# Fitting a nanobody to riboflavin synthase

This site on riboflavin synthase from Enterobacteriaceae poses a problem of mixed chemistry. Its loops and a neighboring helix present greasy and aromatic side chains among exposed backbone groups and charged residues. A binder has to cover the nonpolar surface without stranding polar groups that give up their water when the complex forms.

Target sequence: MFTGIVQGVGKVVRVLKKDHFQQYTVKFPKNLLIPKIQVGMSISNNGCCLSVTKTENNEISFDLIRKTLEMTNFGNVQVGDLINLERSIRFGDEIGGHLMSGHIFTIAKIIKISKSKNNLIISLSPKKIESMNYILETGFIGIDGISLTVGKVLKKSFHINLIPETIRSTNISKRKIDDFVNVEIDPYTQSIVETTKRIMQKK

Starting nanobody (VHH) sequence: EVQLVESGGGLVQPGRSLTLSCAASGFLVSLLLMGWYRQAPGKQRELVAAIFGGDLQYADSVKGRFTISRDNAKNSIYLQMNSLRPEDTALYYCAAFLRRGGYVIYWGQGTQVTVSS

Predicted structure:
Amino acid sequence: MFTGIVQGVGKVVRVLKKDHFQQYTVKFPKNLLIPKIQVGMSISNNGCCLSVTKTENNEISFDLIRKTLEMTNFGNVQVGDLINLERSIRFGDEIGGHLMSGHIFTIAKIIKISKSKNNLIISLSPKKIESMNYILETGFIGIDGISLTVGKVLKKSFHINLIPETIRSTNISKRKIDDFVNVEIDPYTQSIVETTKRIMQKK
Amino acid sequence: EVQLVESGGGLVQPGRSLTLSCAASGFLVSLLLMGWYRQAPGKQRELVAAIFGGDLQYADSVKGRFTISRDNAKNSIYLQMNSLRPEDTALYYCAAFLRRGGYVIYWGQGTQVTVSS
């Protein structure tokens, strides 16, 4: 499980296409190599929970299965791409953002980028429009593995507000209009919405 | 209304198995952090196992013997306890981690497990 506090930004150094999956390798920043990364560990890659398949010094490899390639922005991953990284937390660890599973609900298109003093405002349009049912003003959302508060919500889009630390410490500052970002719906918001539906159906 | 109802406790011999059940209402077990805790007489409550999404976590003392699982259709979690030992004797609690300003633990009433010859 994850908190959406990005611990470092890696760089993709290899992508090998195989039948039904891709192997990709990320150069990790030194601060994320301690304690030692082992095969089988879960690491958030742009908010997608991936298991380590190989370690070689600062180069960490993962498999991208077909579902991951279809449902995330990894479908277009290339050498040189910047990846937001977070190690999984243990039960009892501090939660700096909100609890995140690392399961991507959809991707969203960046449709507008604007500045407001020291902040950045990004407008996002989800590919799956039904995700708007779970995106509430002032609620939490995971964007490329970043825990963020939802700003304004419109019919088919929503805003996120990025503070200077988030801009500085993540790949979000390198994103452009028409880029796709991974979206994780807040599981607590989703539970409330789905539980309410279940109660109403029993009537 | 949030409710957690444990069942399946009892008296068993060492080396035997038990399955604990926790039926939940007012939230979806598939989406939230859920766990099993236990409290032996004169001790503090301790974590036994937790589940969140696809992630499982166990206390070192139960690793390889206990398994936490989830049934989304029944909105329930389970604790399969194998190779039971006398030191596993405790009151076992189901827990749900809910968010209300911060994360808060909701507890069931508990089910007693006694491992004795």
């Amino acid at each position: 499980m994850f908190t959406g506090i990005v611990q470092g930004v890696g760089k993709v150094v290899r992508v090998l296409k195989k039948d039904h999956f891709q192997q990709y390798t990320v150069k990790f920043p030194k601060n994320l190599l301690i304690p030692k990364i082992q095969v089988g560990m879960s690491i958030s890659n742009n908010g997608c929970c991936l298991s380590v398949t190989k370690t070689e010094n600062n180069e960490i490899s993962f498999d991208l299965i077909r579902k991951t390639l279809e449902m995330t922005n990894f479908g277009n991953v290339q050498v040189g791409d910047l990846i937001n990284l977070e190690r999984s937390i243990r039960f009892g660890d501090e939660i700096g953002g909100h609890l995140m599973s690392g399961h991507i609900f959809t991707i969203a298109k960046i449709i507008k980028i604007s500045k407001s003093k020291n902040n950045l405002i990004i407008s996002l349009s989800p590919k799956k429009i039904e995700s708007m049912n779970y995106i509430l003003e002032t609620g939490f959302i995971g964007i490329d593995g970043i825990s963020l508060t939802v700003g304004k919500v419109l019919k088919k889009s929503f805003h996120i507000n990025l503070i200077p630390e988030t801009i500085r410490s993540t790949n979000i500052s390198k994103r452009k209009i028409d880029d796709f970002v991974n979206v994780e719906i807040d599981p607590y918001t989703q539970s409330i919405v789905e539980t309410t539906k279940r109660i109403m159906q029993k009537k | 209304e949030v409710q957690l109802v444990e069942s399946g406790g009892g008296l068993v011999q060492p080396g035997r198995s038990l399955t604990l059940s926790c039926a939940a209402s007012g939230f979806l077990v598939s989406l939230l952090l859920m766990g099993w805790y236990r409290q032996a007489p004169g001790k503090q409550r301790e974590l036994v196992a937790a589940i969140f999404g696809g992630d499982l976590q166990y206390a070192d003392s139960v690793k390889g013997r206990f398994t936490i699982s989830r049934d989304n259709a029944k909105n329930s979690i389970y604790l399969q306890m194998n190779s039971l030992r006398p030191e596993d004797t405790a009151l076992y609690y189901c827990a749900a981690f809910l968010r209300r300003g911060g994360y808060v633990i909701y507890w069931g009433q508990g089910t007693q497990v006694t491992v004795s010859s």

Every structure here, and every gain, loss or lack of change, is computed rather than measured. Residues are numbered sequentially along each chain, not by an antibody convention. Each candidate is made from the best design so far, called the parent, and compared with it. Mutations are always in the binder.

In the starting model, the nanobody's first binding loop, CDR1, lies along the target helix that carries P187, Y188 and S191. CDR2 meets target M1 and the loop running from R90 to S101, while CDR3 reaches that same loop as well as target F140, D186 and Y188.

## CDR2 at the target loop

The first candidate changes Q to M at position 57 and is strongly disfavored by the calculation. In the parent, binder Q57 rests against target R90 and F91 and hydrogen-bonds to the F91 backbone. The mutant has no reliably modelled complex. Methionine is similar in length but lacks the amide, so losing that hydrogen bond is a plausible cause.

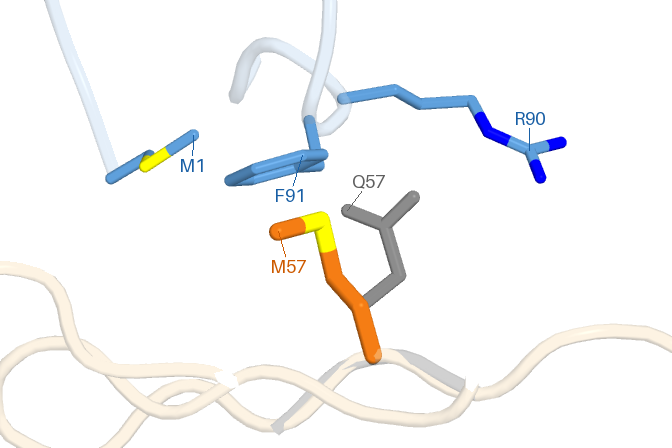
Q to M at position 57, overlaid on the parent's pose, with the old side chain gray, the new one orange and target M1, R90 and F91 blue. Only one of the repeated predictions is pictured each time, with dashes for its possible hydrogen bonds; the description keeps to bonds found in a majority of the models.

## CDR1 along the helix

Changing F to N at position 27 is predicted to be highly deleterious. Binder F27 only grazes target S191 and T195, yet without it the nanobody cannot be placed with confidence. Such slight contacts do not explain the result; the ring may instead support the shape of CDR1.

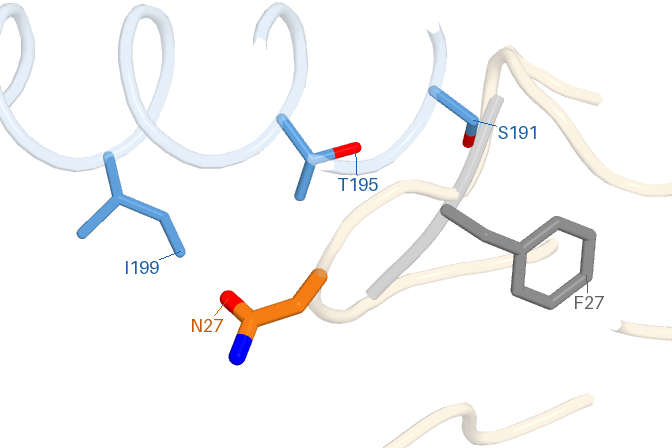
F to N at position 27, overlaid on the parent's pose near target S191, T195 and I199.

The next candidate combines L to Q at position 31 with F to M at position 97, and the calculation disfavors it. Binder L31 normally lies against target P187, Q190 and S191, and binder F97 against target F91. The mutant's placement is uncertain, and the cost cannot be assigned to either mutation.

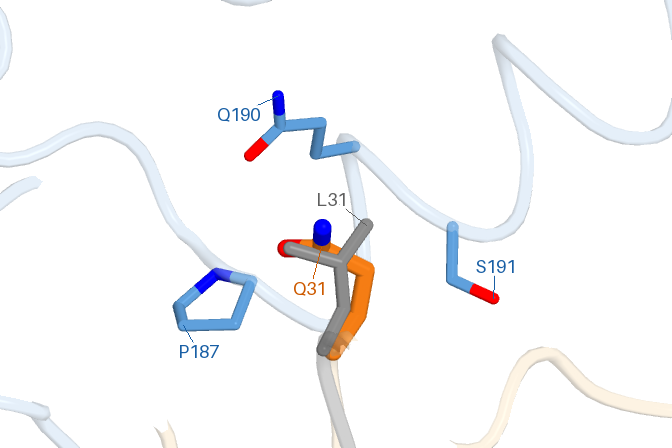
L to Q at position 31, with target P187, Q190 and S191.

A single mutation, L to G at position 31, is predicted to be beneficial. Glycine gives up leucine's packing and only brushes target P187, and binder Q57 loses its packing against target F91. In return, binder L28 reaches target T195, binder L32 meets target P187, and the backbone of binder L33 hydrogen-bonds to target Y188. A smaller, more flexible residue may let its neighbors settle against the helix. This candidate becomes the parent.

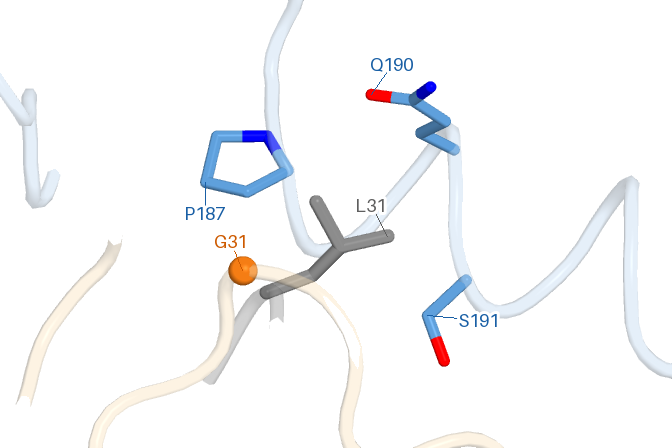
L to G at position 31, with target P187, Q190 and S191.

One residue along, L to N at position 32 is strongly disfavored. Binder L32 sits against target P187, Y188 and S191, and the asparagine variant yields no dependable arrangement of the two chains. In this parent, the seating of CDR1 may rely on that nonpolar contact.

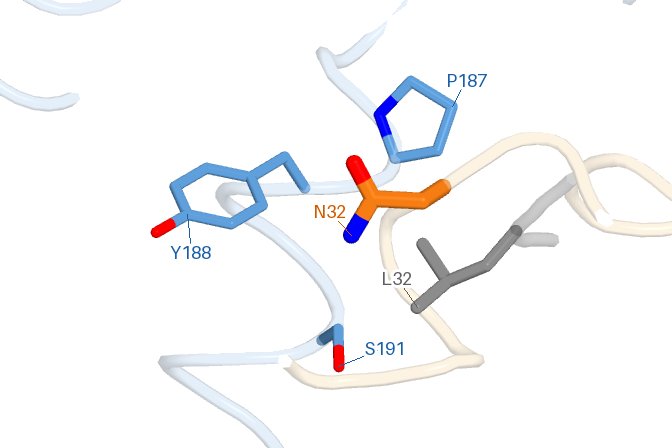
L to N at position 32, with target P187, Y188 and S191.

Pairing L to N at position 28 with L to V at position 33 is predicted to be very deleterious. Binder L28 contacts target E194 and T195, and its backbone hydrogen-bonds to target S191 and T195. Binder L33 nestles among target M1, F91 and L99. Both mutations remove nonpolar surface, but with no trustworthy model of the mutant complex, either or both could be responsible.

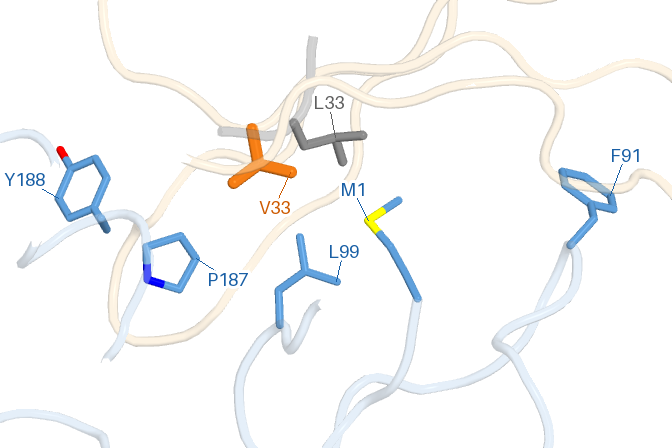
L to V at position 33, with target M1, F91, L99, P187 and Y188.

## Around target L99, S101 and H103

The calculation strongly disfavors G to D at position 54. Binder G54 makes only glancing contact with target H103, and the mutant's position on the target is unresolved. The contacts offer little explanation, although this CDR2 turn may need glycine's backbone freedom or have no room for a charged group.

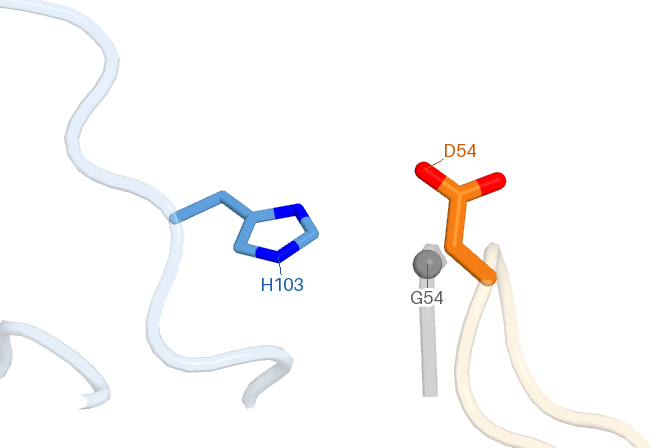
G to D at position 54, with target H103.

In CDR3, Y to F at position 103 is predicted to be highly deleterious. Binder Y103 lies against target I95, L99 and Y188 and hydrogen-bonds to the L99 backbone. Phenylalanine keeps the ring and removes only the hydroxyl, yet no convincing complex emerges. This suggests that the hydrogen bond helps hold the ring in place.

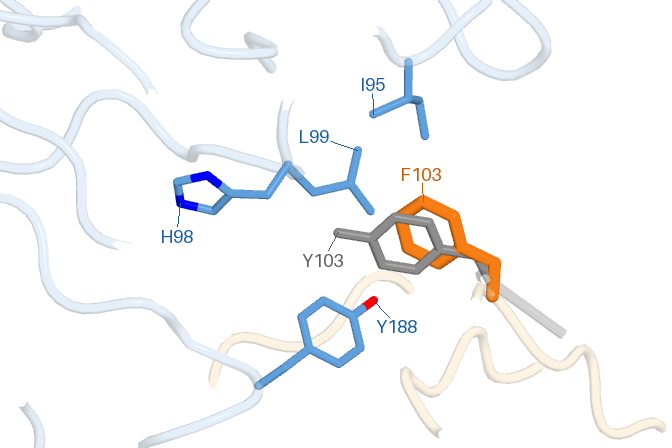
Y to F at position 103, overlaid on the parent's pose near target I95, H98, L99 and Y188.

A candidate with F to N at position 52 is heavily disfavored. Binder F52 spans target M1, L99, M100, S101 and P187, a largely hydrophobic patch. The mutant cannot be reliably positioned, probably because a short polar amide is a poor cover for that surface.

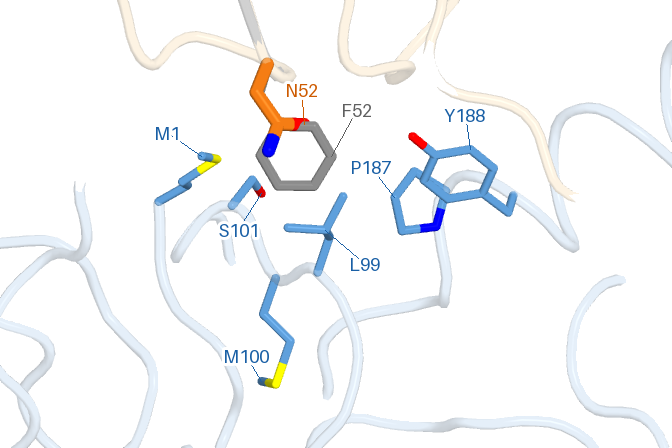
F to N at position 52, overlaid on the parent's pose near target M1, L99, M100, S101 and P187.

Together, S to Y at position 30 and Y to F at position 103 are predicted to be strongly deleterious. Binder S30 just skims target P187, while binder Y103 supplies the hydrogen bond to target L99. The mutant's placement is again uncertain. Since the change at 103 is very costly alone, this candidate says little about tyrosine at 30.

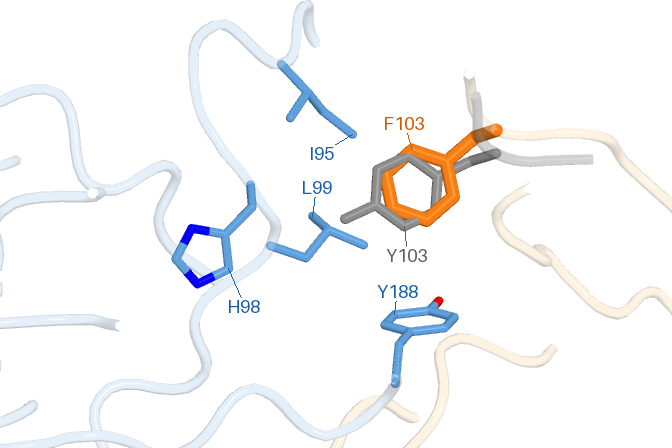
Y to F at position 103, with target I95, H98, L99 and Y188.

The mutation F to A at position 52 is strongly disfavored by the calculation. A methyl group replaces the ring that covers target M1, L99 and M100, and no well-defined complex results. Alanine is nonpolar and still fares badly, so lost bulk may be the weakness it shares with asparagine.

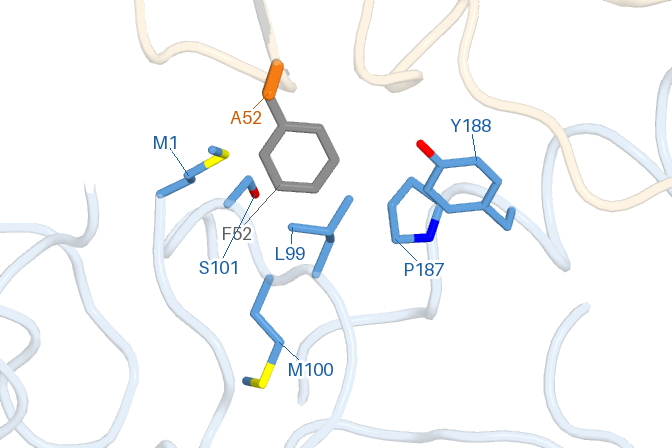
F to A at position 52, overlaid on the parent's pose near target M1, L99, M100, S101 and P187.

Next door, G to V at position 53 is favored by the calculation. Glycine scarcely reaches target S101, whereas valine packs against it, although binder L32 loses its packing with target P187. The branched side chain plausibly fills spare room beside binder F52. The new parent carries both G31 and V53.

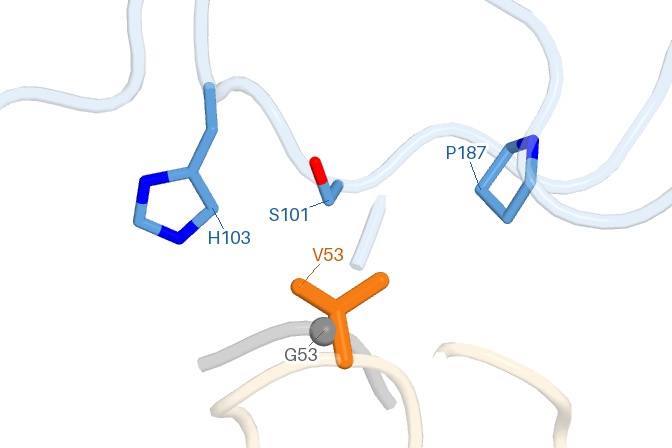
G to V at position 53, with target S101, H103 and P187.

## Between target F91 and the helix

Combining L to I at position 28 with L to G at position 33 is predicted to be highly deleterious. In this parent, binder L28 lies along target E194, T195 and R198, and binder L33 against target F91 and L99. The mutant has no secure placement. Glycine could leave a cavity and isoleucine's branching could fit the helix poorly, but the two effects are not separated.

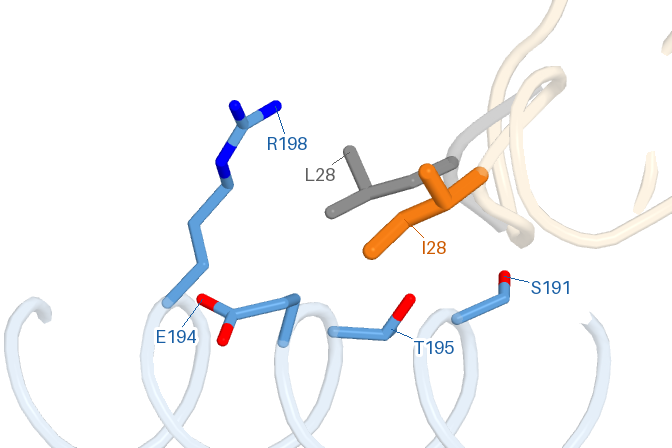
L to I at position 28, overlaid on the parent's pose near target S191, E194, T195 and R198.

On its own, F to A at position 97 is predicted to be roughly neutral. Alanine still touches target F91, but the backbone hydrogen bond from this position to target Y188 disappears. Binder Y37 gains a hydrogen bond to the target F91 backbone, and binder S30 takes over from binder L28 in bonding to target S191. Packing is lost between binder L28 and target E194, and between binder L32 and target S191. Gains and losses appear to cancel, and the parent is retained.

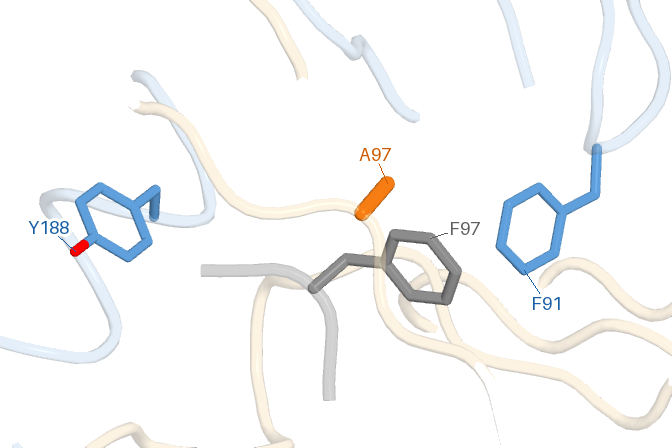
F to A at position 97, with target F91 and Y188.

Joining L to N at position 32 with F to A at position 97 is strongly favored by the calculation. Binder N32 keeps leucine's contact with target Y188 but not with S191, and binder A97 stays against target F91. Binder Y37 bonds to the target F91 backbone, and the backbone of binder S30 bonds to target S191. Binder L28 trades its contacts with target S191 and E194 for packing against I192, while binder L33 loses its backbone bond to target Y188.

This candidate becomes the parent, and it shows why context matters. A97 alone is neutral, so N32 makes the difference in its presence. Yet N32 is strongly disfavored in the earlier binder with G53 and F97. One reading is that the smaller residue at 97 allows a CDR1 arrangement that suits asparagine, though V53 may also contribute.

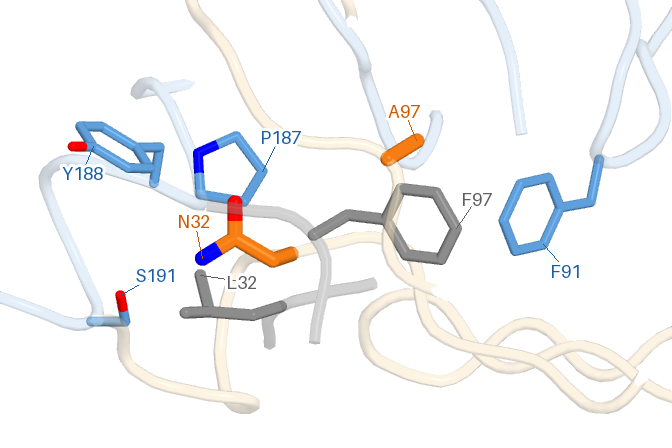
L to N at position 32 and F to A at position 97, with target F91, P187, Y188 and S191.

A candidate carrying S to I at position 30 and G to W at position 31 is predicted to be very deleterious. Binder I30 loses the backbone bond to target S191 and finds no lasting contact. Binder W31 presses against target Q190 and S191, where glycine hardly touches the helix, but binder L28 comes away from target I192. The added bulk may displace CDR1, although neither mutation is tested alone.

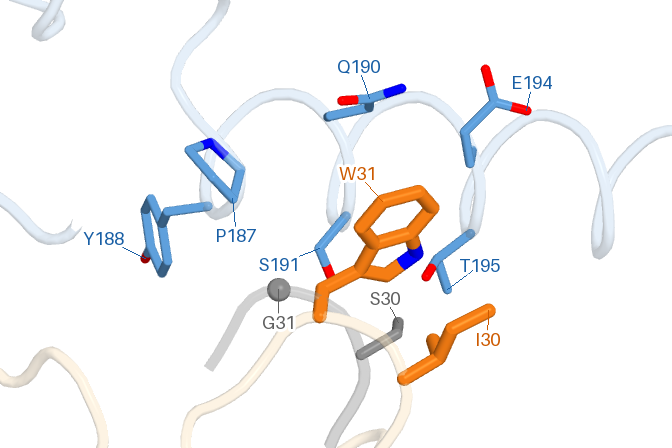
S to I at position 30 and G to W at position 31, with target P187, Y188, Q190, S191, E194 and T195.

The calculation disfavors R to S at position 99. Binder R99 stretches across target F140 and Y188 and forms a salt bridge with target D186. Serine retains only a faint touch on F140, and a new backbone bond from binder G31 to target S191 apparently does not compensate. Both arginine's reach and its charge probably matter.

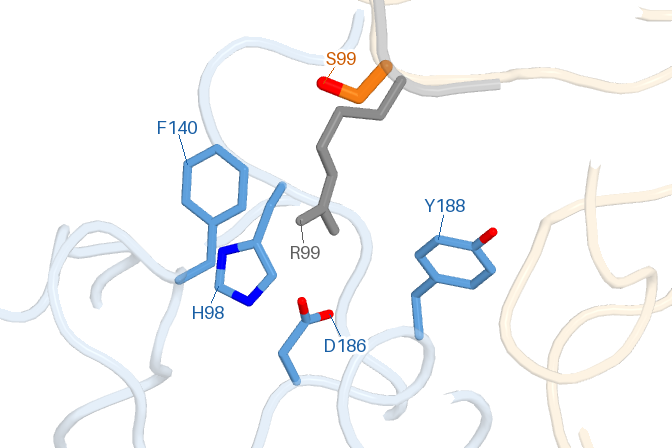
R to S at position 99, with target H98, F140, D186 and Y188.

Changing L to P at position 33 is predicted to be strongly deleterious. Proline contacts the same target residues as leucine: M1, F91 and L99. However, the backbone bond to target S191 moves from binder S30 to G31, and binder I105 loses its packing against target F91. Proline restricts the backbone and lacks an amide hydrogen, so it may distort its surroundings even while its own contacts persist.

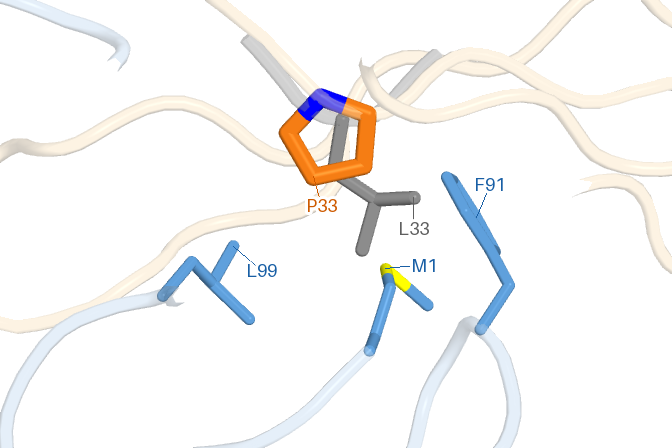
L to P at position 33, with target M1, F91 and L99.

## The interface as a whole

The best design carries L to G at position 31, L to N at position 32, G to V at position 53 and F to A at position 97. The calculation strongly favors it over the start and models its interface with confidence.

Final sequence: EVQLVESGGGLVQPGRSLTLSCAASGFLVSGNLMGWYRQAPGKQRELVAAIFVGDLQYADSVKGRFTISRDNAKNSIYLQMNSLRPEDTALYYCAAALRRGGYVIYWGQGTQVTVSS

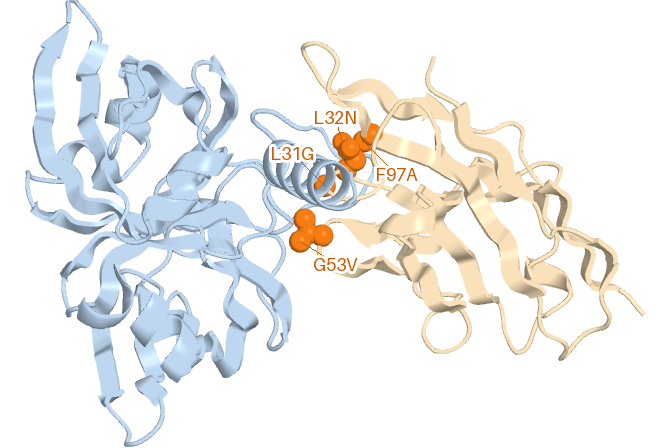
The whole final complex, with the target pale blue, the binder pale orange and the side chains that differ from the start as orange spheres.

The predictions favor a binder that covers target M1, F91, L99 and M100 with nonpolar side chains: an aromatic ring at position 52, leucine at 33, and support around F91 from binder L47, A50 and I105. Valine at 53 extends that cover over target S101 and P187.

Around this core, they favor polar groups with specific partners. Binder Q57 and Y103 hydrogen-bond to exposed target backbone, as do Y37 and D55, which no candidate mutates. A long, positively charged side chain at binder position 99 suits target D186 and its aromatic neighbors.

Along the helix, the favored arrangement has binder L28 against target I192 and T195, small residues at 30 and 31, and asparagine at 32 in the company of A97 and V53. The predictions argue against crowding positions 30 and 31 together, putting proline at 33, shrinking 52 or 99, or removing the hydrogen-bonding groups at 57 and 103. They also favor keeping binder F27 and G54, even though both touch the target only lightly.